Biochemist: The target is the energy transducer TonB from Pseudomonadota: PGPRTPAPPAPATAPAPLTPPSANAGYLHNPAPEYPALAMRRGWEGTVLLRVHVLASGSPSEIQVQKSSGREALDQAAVKAVKRWSFVPAKRGDKAEDGWVSVPIDFKLN

The starting nanobody, numbered sequentially, is: QVQLQESGGGLVQAGGSLRLSCAASGSSISGLDAGWYRQAPGKQREFVAISDIGIKVYAGSVKGRFTISRDNAKNTVYLQMNSLEPEDTAVYYCNVERGDIDYWGQGTQVTVSA

Structure prediction before any mutation:
């Protein structure tokens, strides 16, 4: 028998799908925003929709208030909390990348 | 102990640009949250932008048009405002937060004509 033939190179694979960033993994300790005292007294509720640029490291680098709750106190409470959050970064296959994610923050009184 | 002086406001036509500056004195603002708010007549003051270490935050109404930056050597915070619209007309205030204390400038008027 002759010398062993090298294995052929693996075929080019299709690009791995992109997974967006997430704040939802259970090992992340992302505390909810503090409900502002003025908003609590006035009965203000609402949803702030934030658009967050997440680095491959999982840290946020930019936050945009994509949709205001209509109350600046609620919007700023959401921003103050989320700027200190950690994220699972975007991934292409197993490789972390920068990416954007929308983060809704609900303020509801019980 | 932090004193803030805004400059760079004025009258500009829609589509134009302005750069606001906020010079701080009394203490370094390096490492502090610094930002910009604005108040139009008859409206409540609204958040525009904040610069913190490693992060910038923008109101949705200004995303992609306004950029906050700092020059720590000059102890100064900037707001570059592009693609200005008449709805951007307001008094713009610089803010610096040190601990639990907010410091504010006196404001600079920006007027955007149609």
């Amino acid at each position: 028998p002759g010398p062993r033939t090298p294995a052929p190179p693996a075929p080019a694979t299709a690009p791995a799908p992109l997974t967006p960033p997430s704040a939802n993994a259970g090992y992340l300790h992302n505390p909810a925003p503090e409900y502002p005292a003025l908003a609590m007294r006035r009965g203000w509720e609402g949803t702030v929709l934030l658009r967050v640029h997440v680095l491959a490291s999982g840290s946020p680098s930019e936050i945009q208030v994509q949709k205001s709750s209509g109350r600046e106190a609620l919007d700023q409470a959401a921003v103050k909390a989320v700027k200190r959050w950690s994220f699972v970064p975007a991934k292409r296959g197993d490789k972390a990348e920068d990416g954007w994610v929308s983060v809704p923050i609900d303020f509801k009184l019980n | 102990q932090v004193q803030l002086q805004e400059s760079g406001g004025g009258l500009v036509q829609a589509g134009g640009s302005l750069r606001l500056s906020c010079a701080a004195s009394g203490s370094s603002i390096s490492g502090l949250d610094a930002g910009w708010y604005r108040q139009a007549p008859g409206k409540q003051r609204e958040f525009v932008a904040i610069s913190d270490i490693g992060i910038k935050v923008y109101a949705g109404s200004v995303k992609g048009r306004f950029t906050i930056s700092r020059d720590n050597a000059k102890n100064t915070v900037y707001l570059q405002m592009n693609s200005l619209e008449p709805e951007d007309t307001a008094v713009y205030y610089c803010n610096v937060e040190r601990g639990d204390i907010d410091y504010w400038g006196q404001g600079t008027q920006v007027t955007v004509s149609a």

Structural biologist: All structures and binding effects here are computed estimates, untested by experiment.

Biochemist: What does Ile50His/Ile55Val do in the nanobody's CDR2?

Structural biologist: Ile50 grazes target Gln76, while Ile55 rests against target Pro60, Ser61, Ile63 and Lys83. Predicted binding is stronger, making this mutant the baseline. His50 has no persistent contact, and Val55 keeps all but Ser61. The shorter hydrophobic side chain may fit more comfortably, but either replacement could be responsible.

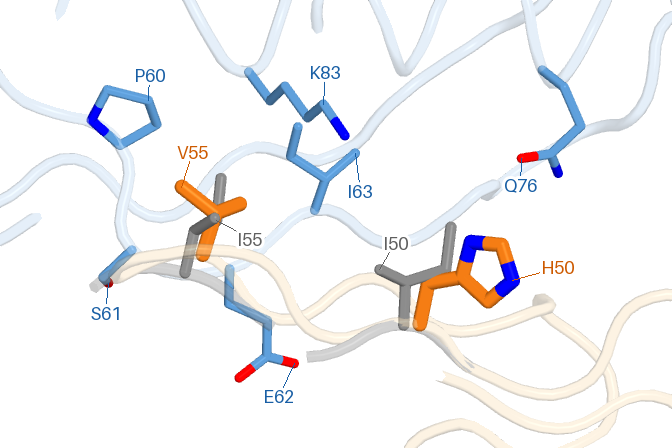
Ile50His/Ile55Val near target Pro60, Ile63, Gln76 and Lys83, with old side chains gray, new ones orange and target residues blue. Only one of the repeated predictions is pictured each time, with dashes for its possible hydrogen bonds; the text goes by what most predictions agree on, which may be fewer bonds.

Biochemist: And Asp52Pro/Val57Asp, in the same loop?

Structural biologist: Asp52 forms a salt bridge with target Lys83, and Val57 lies against target Ile63 and Val79. The modelled interface deteriorates sharply, and the mutant cannot be reliably placed. Removing a charge partner while pushing a carboxylate into a hydrophobic patch could explain it.

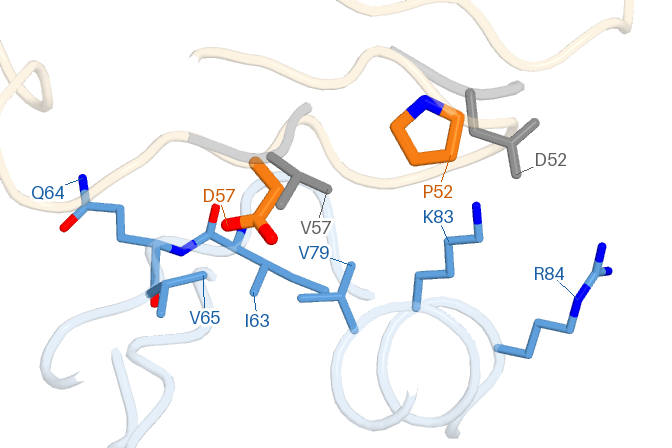
Asp52Pro/Val57Asp overlaid on the baseline pose, near target Ile63, Val79 and Lys83.

Biochemist: What about Lys56Glu/Glu97Tyr?

Structural biologist: Lys56 makes backbone hydrogen bonds with target Ser61 and Ile63; Glu97, in CDR3, just reaches target Lys80. The predicted loss is large, with no dependable binding geometry. Glutamate could keep those backbone bonds, so the cause may be electrostatic, with target Glu62 nearby.

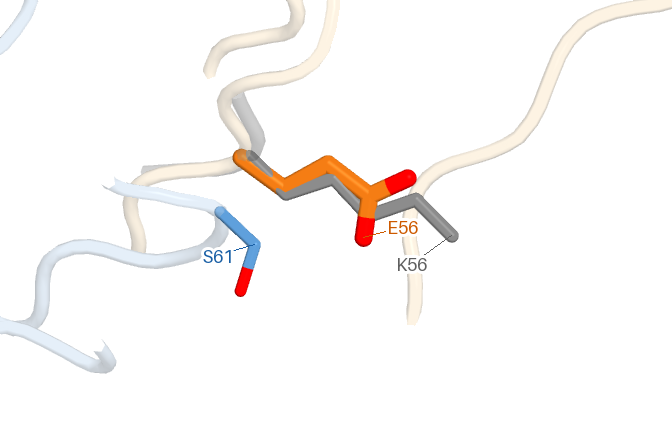
Lys56Glu overlaid on the baseline pose, beside target Ser61.

Biochemist: How does Asp33Gly/Val55Ala fare?

Structural biologist: Asp33, in CDR1, also pairs with target Lys83, while Val55 meets target Pro60, Ile63 and Lys83. Predicted binding is much weaker, and the placement uncertain. Alanine may be too small to cover that patch, though the charge removal could contribute.

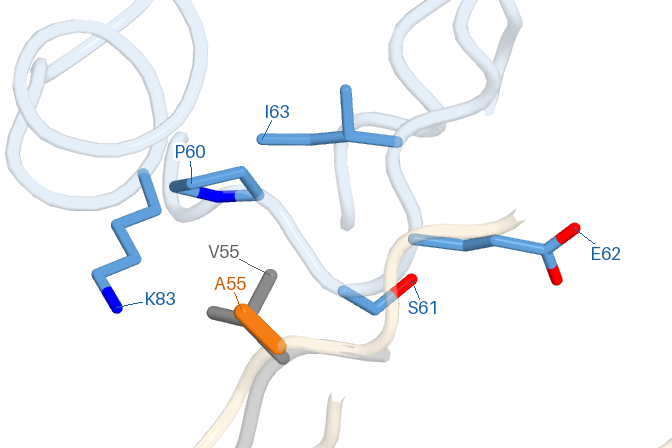
Val55Ala overlaid on the baseline pose, near target Pro60, Ile63 and Lys83.

Biochemist: Take Asp33Tyr/Asp52Thr/Tyr58Glu/Glu97Arg.

Structural biologist: Both aspartates bridge to target Lys83, and Glu97 skims target Lys80. Tyr58 leans on target Glu62, its backbone bonding to target Ile63 and Val65. The mutant is predicted to destabilize the complex severely, leaving its orientation unresolved. Plausibly, Lys83 loses its partners while the new charges face like charges on the target.

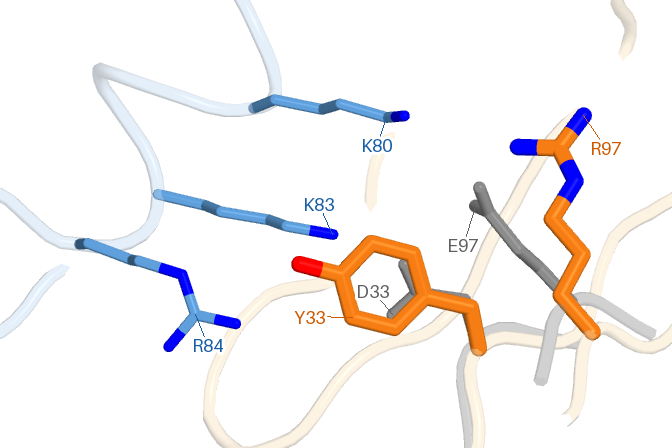
Asp33Tyr and Glu97Arg overlaid on the baseline pose, near target Lys80, Lys83 and Arg84.

Biochemist: What happens with Gly54Asp/Lys56Tyr?

Structural biologist: Gly54 lightly touches target Pro60 and Ser61, and Lys56 bonds to the target's backbone. There is a large predicted loss. Yet Asp54 and Tyr56 retain those contacts, so contacts don't explain it. A more negative loop near target Glu62 is one possibility.

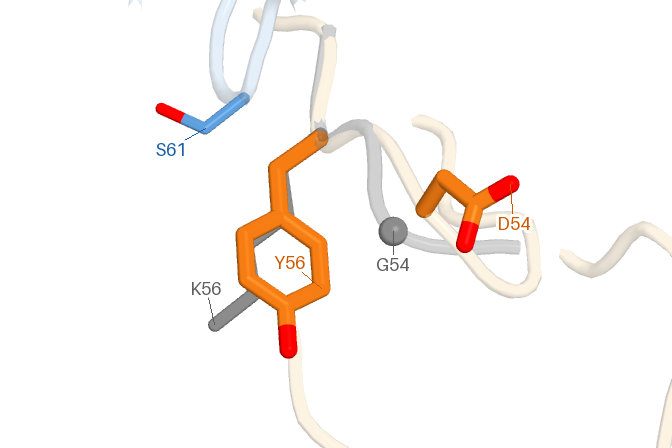
Gly54Asp/Lys56Tyr beside target Ser61.

Biochemist: And Asp33Asn/Asp52Gly/Lys56Ala/Tyr58Phe?

Structural biologist: The aspartates hold target Lys83, while Lys56 and Tyr58 run along the target's strand from Ser61 to Val65. The modelled interface deteriorates badly, and no trustworthy arrangement emerges. Neutralizing the partners of Lys83 is a likely contributor, though the replacements can't be separated.

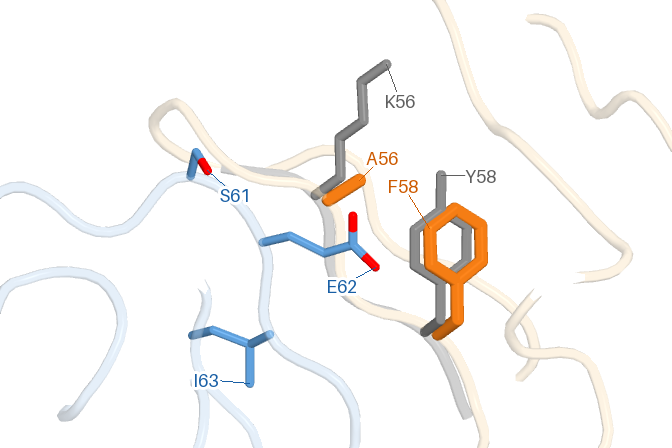
Lys56Ala and Tyr58Phe overlaid on the baseline pose, near target Ser61, Glu62 and Ile63.

Biochemist: What comes of Asp33Glu/Gly54Ala/Arg98Asp/Asp100Gly?

Structural biologist: Asp33 pairs with target Lys83, Gly54 brushes target Pro60 and Ser61, and CDR3's Arg98 and Asp100 make no lasting contact. This is predicted to stabilize the complex, and all four replacements enter the baseline. Glu33 keeps the salt bridge, Ala54 the light touch, and positions 98 and 100 stay free. Glutamate's longer reach might help, but the contacts reveal no clear cause.

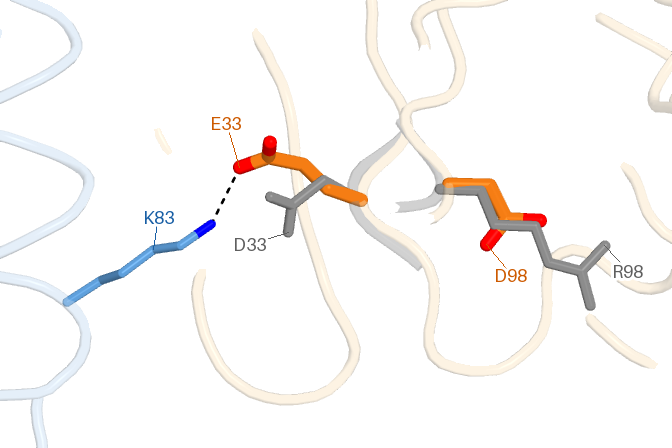
Asp33Glu and Arg98Asp, with target Lys83.

Biochemist: Where does Glu33Leu/Ala59Met lead?

Structural biologist: Glu33 bridges to target Lys83, and CDR2's Ala59 grazes target Val65. Predicted binding is essentially unchanged, so the baseline stays. Leu33 only skims Lys83, and Met59 still just reaches Val65. The salt bridge from position 33 thus seems dispensable here, perhaps because Asp52 remains, unless methionine offsets its loss.

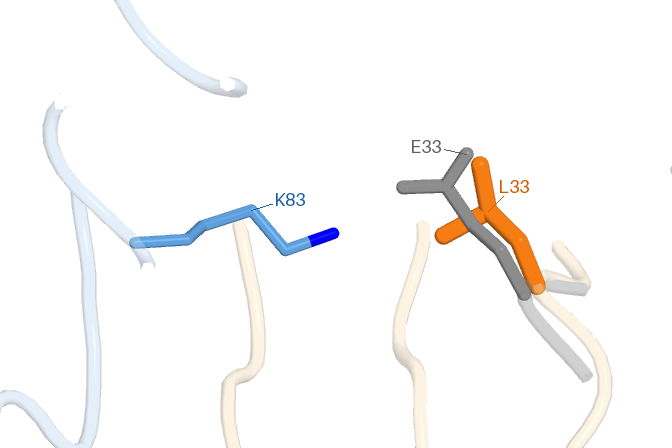
Glu33Leu beside target Lys83.

Biochemist: Consider Glu33Arg/Val55Leu/Val57Leu/Tyr58Val.

Structural biologist: On the target, Glu33 pairs with Lys83, Val55 meets Ile63 and Lys83, Val57 meets Ile63 and Val79, and Tyr58 lies against Glu62. Predicted binding is far weaker, with no convincing placement. Arginine may repel Lys83, and leucines may fit poorly where β-branched valines suit an extended strand.

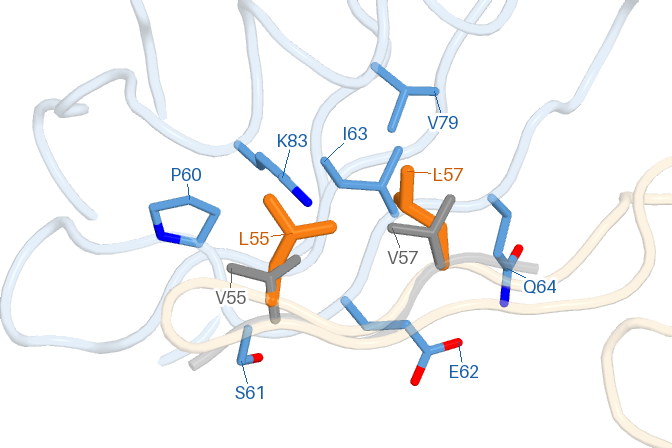
Val55Leu and Val57Leu overlaid on the baseline pose, near target Ile63, Val79 and Lys83.

Biochemist: What about Asp52Asn/Val55Leu?

Structural biologist: Both original residues touch target Lys83, and Val55 also contacts target Ile63. The predicted loss is severe and the geometry doubtful. Asparagine keeps aspartate's shape without its charge, suggesting the charge matters, but leucine could equally be responsible.

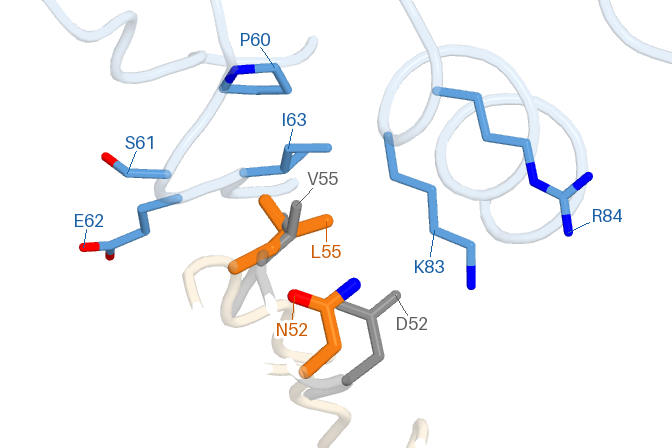
Asp52Asn/Val55Leu near target Ile63 and Lys83.

Biochemist: And Asp52Pro/Ala59Glu?

Structural biologist: Asp52 supplies its salt bridge to target Lys83; Ala59 is at the fringe, by target Val65. The mutant is predicted to destabilize the complex greatly and finds no reliable orientation. Since position 59 accepted methionine, I suspect proline, which removes the charge and constrains the backbone, though glutamate may contribute.

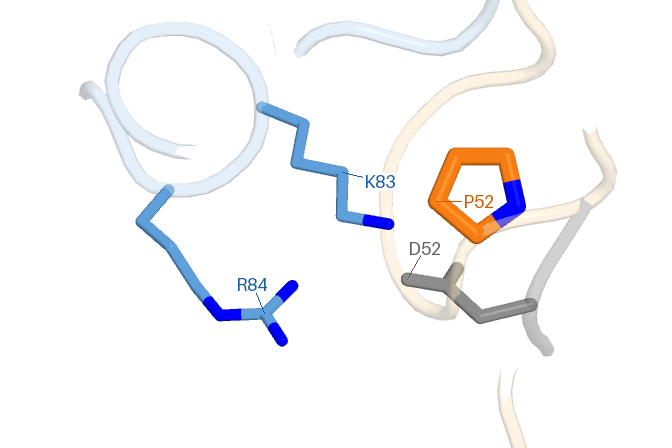
Asp52Pro overlaid on the baseline pose, near target Lys83 and Arg84.

Biochemist: How about Asp52Trp/Tyr58His?

Structural biologist: Asp52 engages target Lys83, and Tyr58 covers target Glu62. The modelled interface deteriorates markedly, leaving the new contacts uncertain. Tryptophan is bulky and cannot form a salt bridge, while histidine offers less surface, so both may hurt.

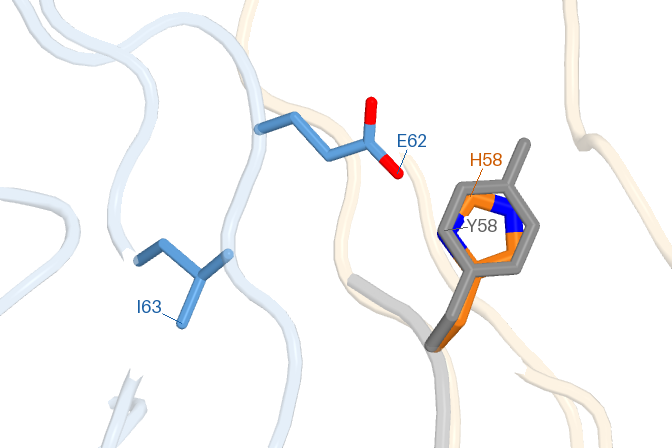
Tyr58His near target Glu62 and Ile63.

Biochemist: What does Ala54Ile/Lys56Leu give?

Structural biologist: Ala54 sits lightly by target Pro60 and Ser61, and Lys56 bonds to the backbone of target Ser61 and Ile63. It gives a large predicted loss and no settled binding mode. Isoleucine may strain the loop's turn, and leucine gives up a positive charge near target Glu62.

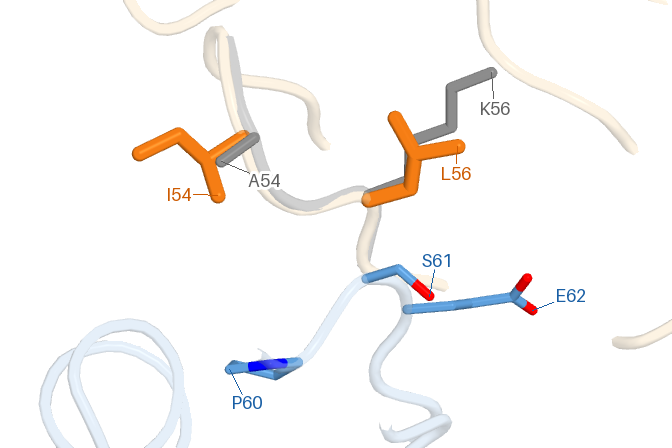
Ala54Ile/Lys56Leu near target Pro60, Ser61 and Glu62.

Biochemist: And Glu33Met/Tyr58Trp?

Structural biologist: Glu33 pairs with target Lys83, and Tyr58 rests on target Glu62 while bonding to that strand. Predicted binding is much weaker, and the placement unreliable. Because leucine was tolerated at 33, the larger ring at 58 seems the likelier cause.

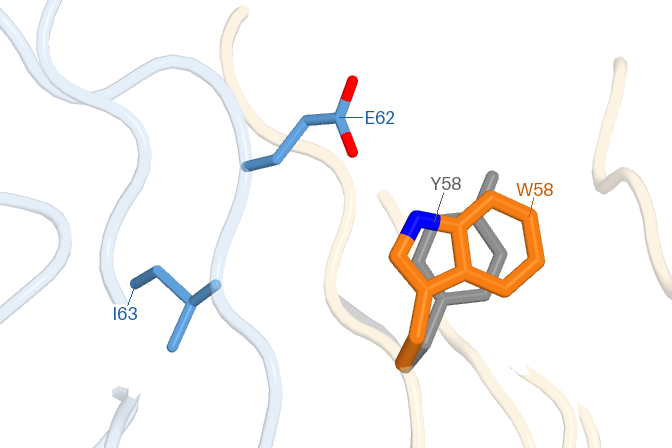
Tyr58Trp near target Glu62 and Ile63.

Biochemist: What happens with Glu33Tyr/Val55Gln?

Structural biologist: Both original residues contact target Lys83, with Val55 also against target Ile63. The modelled interface deteriorates steeply, without a credible docking arrangement. A polar amide probably suits that hydrophobic spot poorly, and tyrosine may crowd Lys83.

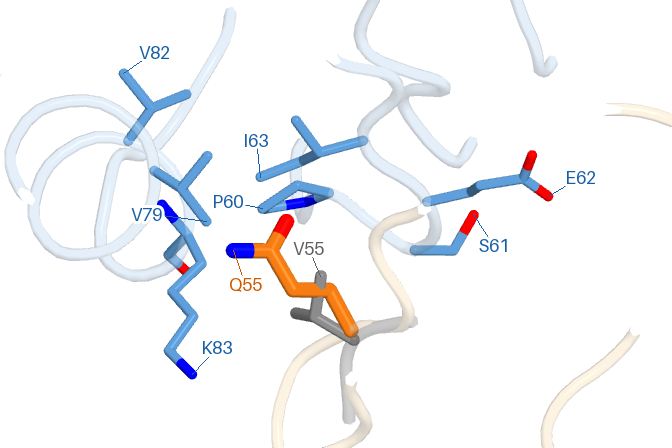
Val55Gln overlaid on the baseline pose, near target Ile63, Val79 and Lys83.

Biochemist: What about Ala54Ile/Val57Ile?

Structural biologist: Ala54 borders target Pro60 and Ser61, and Val57 nestles against target Ile63 and Val79. The predicted loss is large, with the geometry unresolved. Isoleucine at 54 also accompanied an earlier loss, so the turn may need a small residue, though position 57 could also lack room.

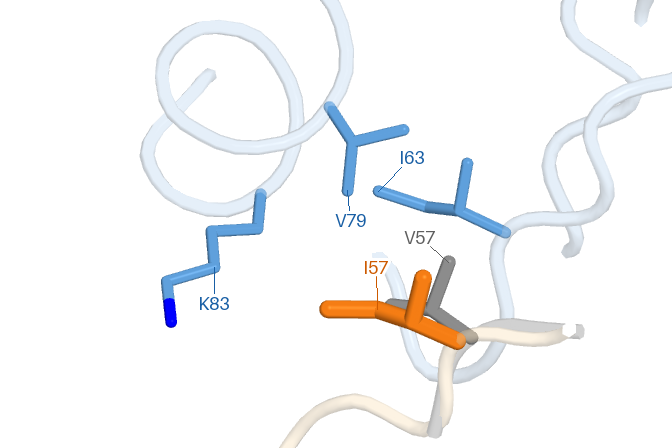
Val57Ile near target Ile63, Val79 and Lys83.

Biochemist: And Leu32Lys/Ile53Gly?

Structural biologist: Neither Leu32 in CDR1 nor Ile53 in CDR2 touches the target consistently. There is a predicted gain, and this mutant becomes the baseline. The new residues make no regular contact either, so any effect is presumably indirect; glycine might ease the CDR2 turn.

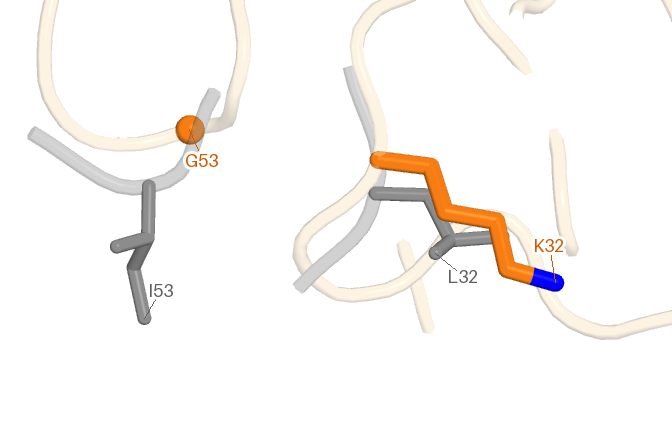
Leu32Lys/Ile53Gly, with no target residue close enough to be drawn.

Biochemist: Which design comes out best overall?

Structural biologist: That last mutant, with far stronger predicted binding than the start and a confidently modelled interface. It carries Leu32Lys/Asp33Glu/Ile50His/Ile53Gly/Gly54Ala/Ile55Val/Arg98Asp/Asp100Gly.

Its sequence is: QVQLQESGGGLVQAGGSLRLSCAASGSSISGKEAGWYRQAPGKQREFVAHSDGAVKVYAGSVKGRFTISRDNAKNTVYLQMNSLEPEDTAVYYCNVEDGGIDYWGQGTQVTVSA

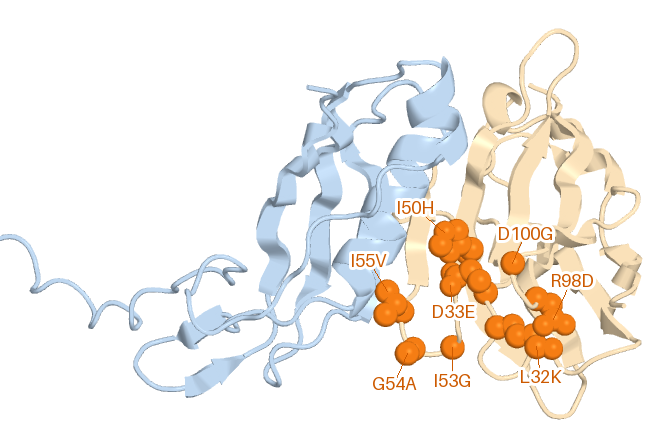
The final complex, with the target pale blue, the binder pale orange and side chains that differ from the start as orange spheres.

Biochemist: So what does this target want from a binder?

Structural biologist: The predictions favor a CDR2 that pairs with TonB's strand, with binder Lys56, Tyr58 and framework Gly60 making backbone hydrogen bonds to target Ser61, Ile63 and Val65. Compact, β-branched binder Val55 and Val57 cover target Ile63, with Val57 also reaching target Val79. Binder Tyr58 lies on target Glu62, framework Lys63 on target Gln64, and binder His50 hydrogen-bonds to target Gln76 in the final model.

Target Lys83 appears to want an acidic partner, chiefly binder Asp52; Glu33 adds a salt bridge that seems more expendable. On the binder, the predictions favor keeping position 54 small and avoiding polar or differently shaped residues at 55 and 57, although isoleucine at 55 was workable. Every mutant replacing Asp52, Lys56 or Tyr58 brings a large predicted loss, but replacements always came in combination, so these individual preferences remain inferences.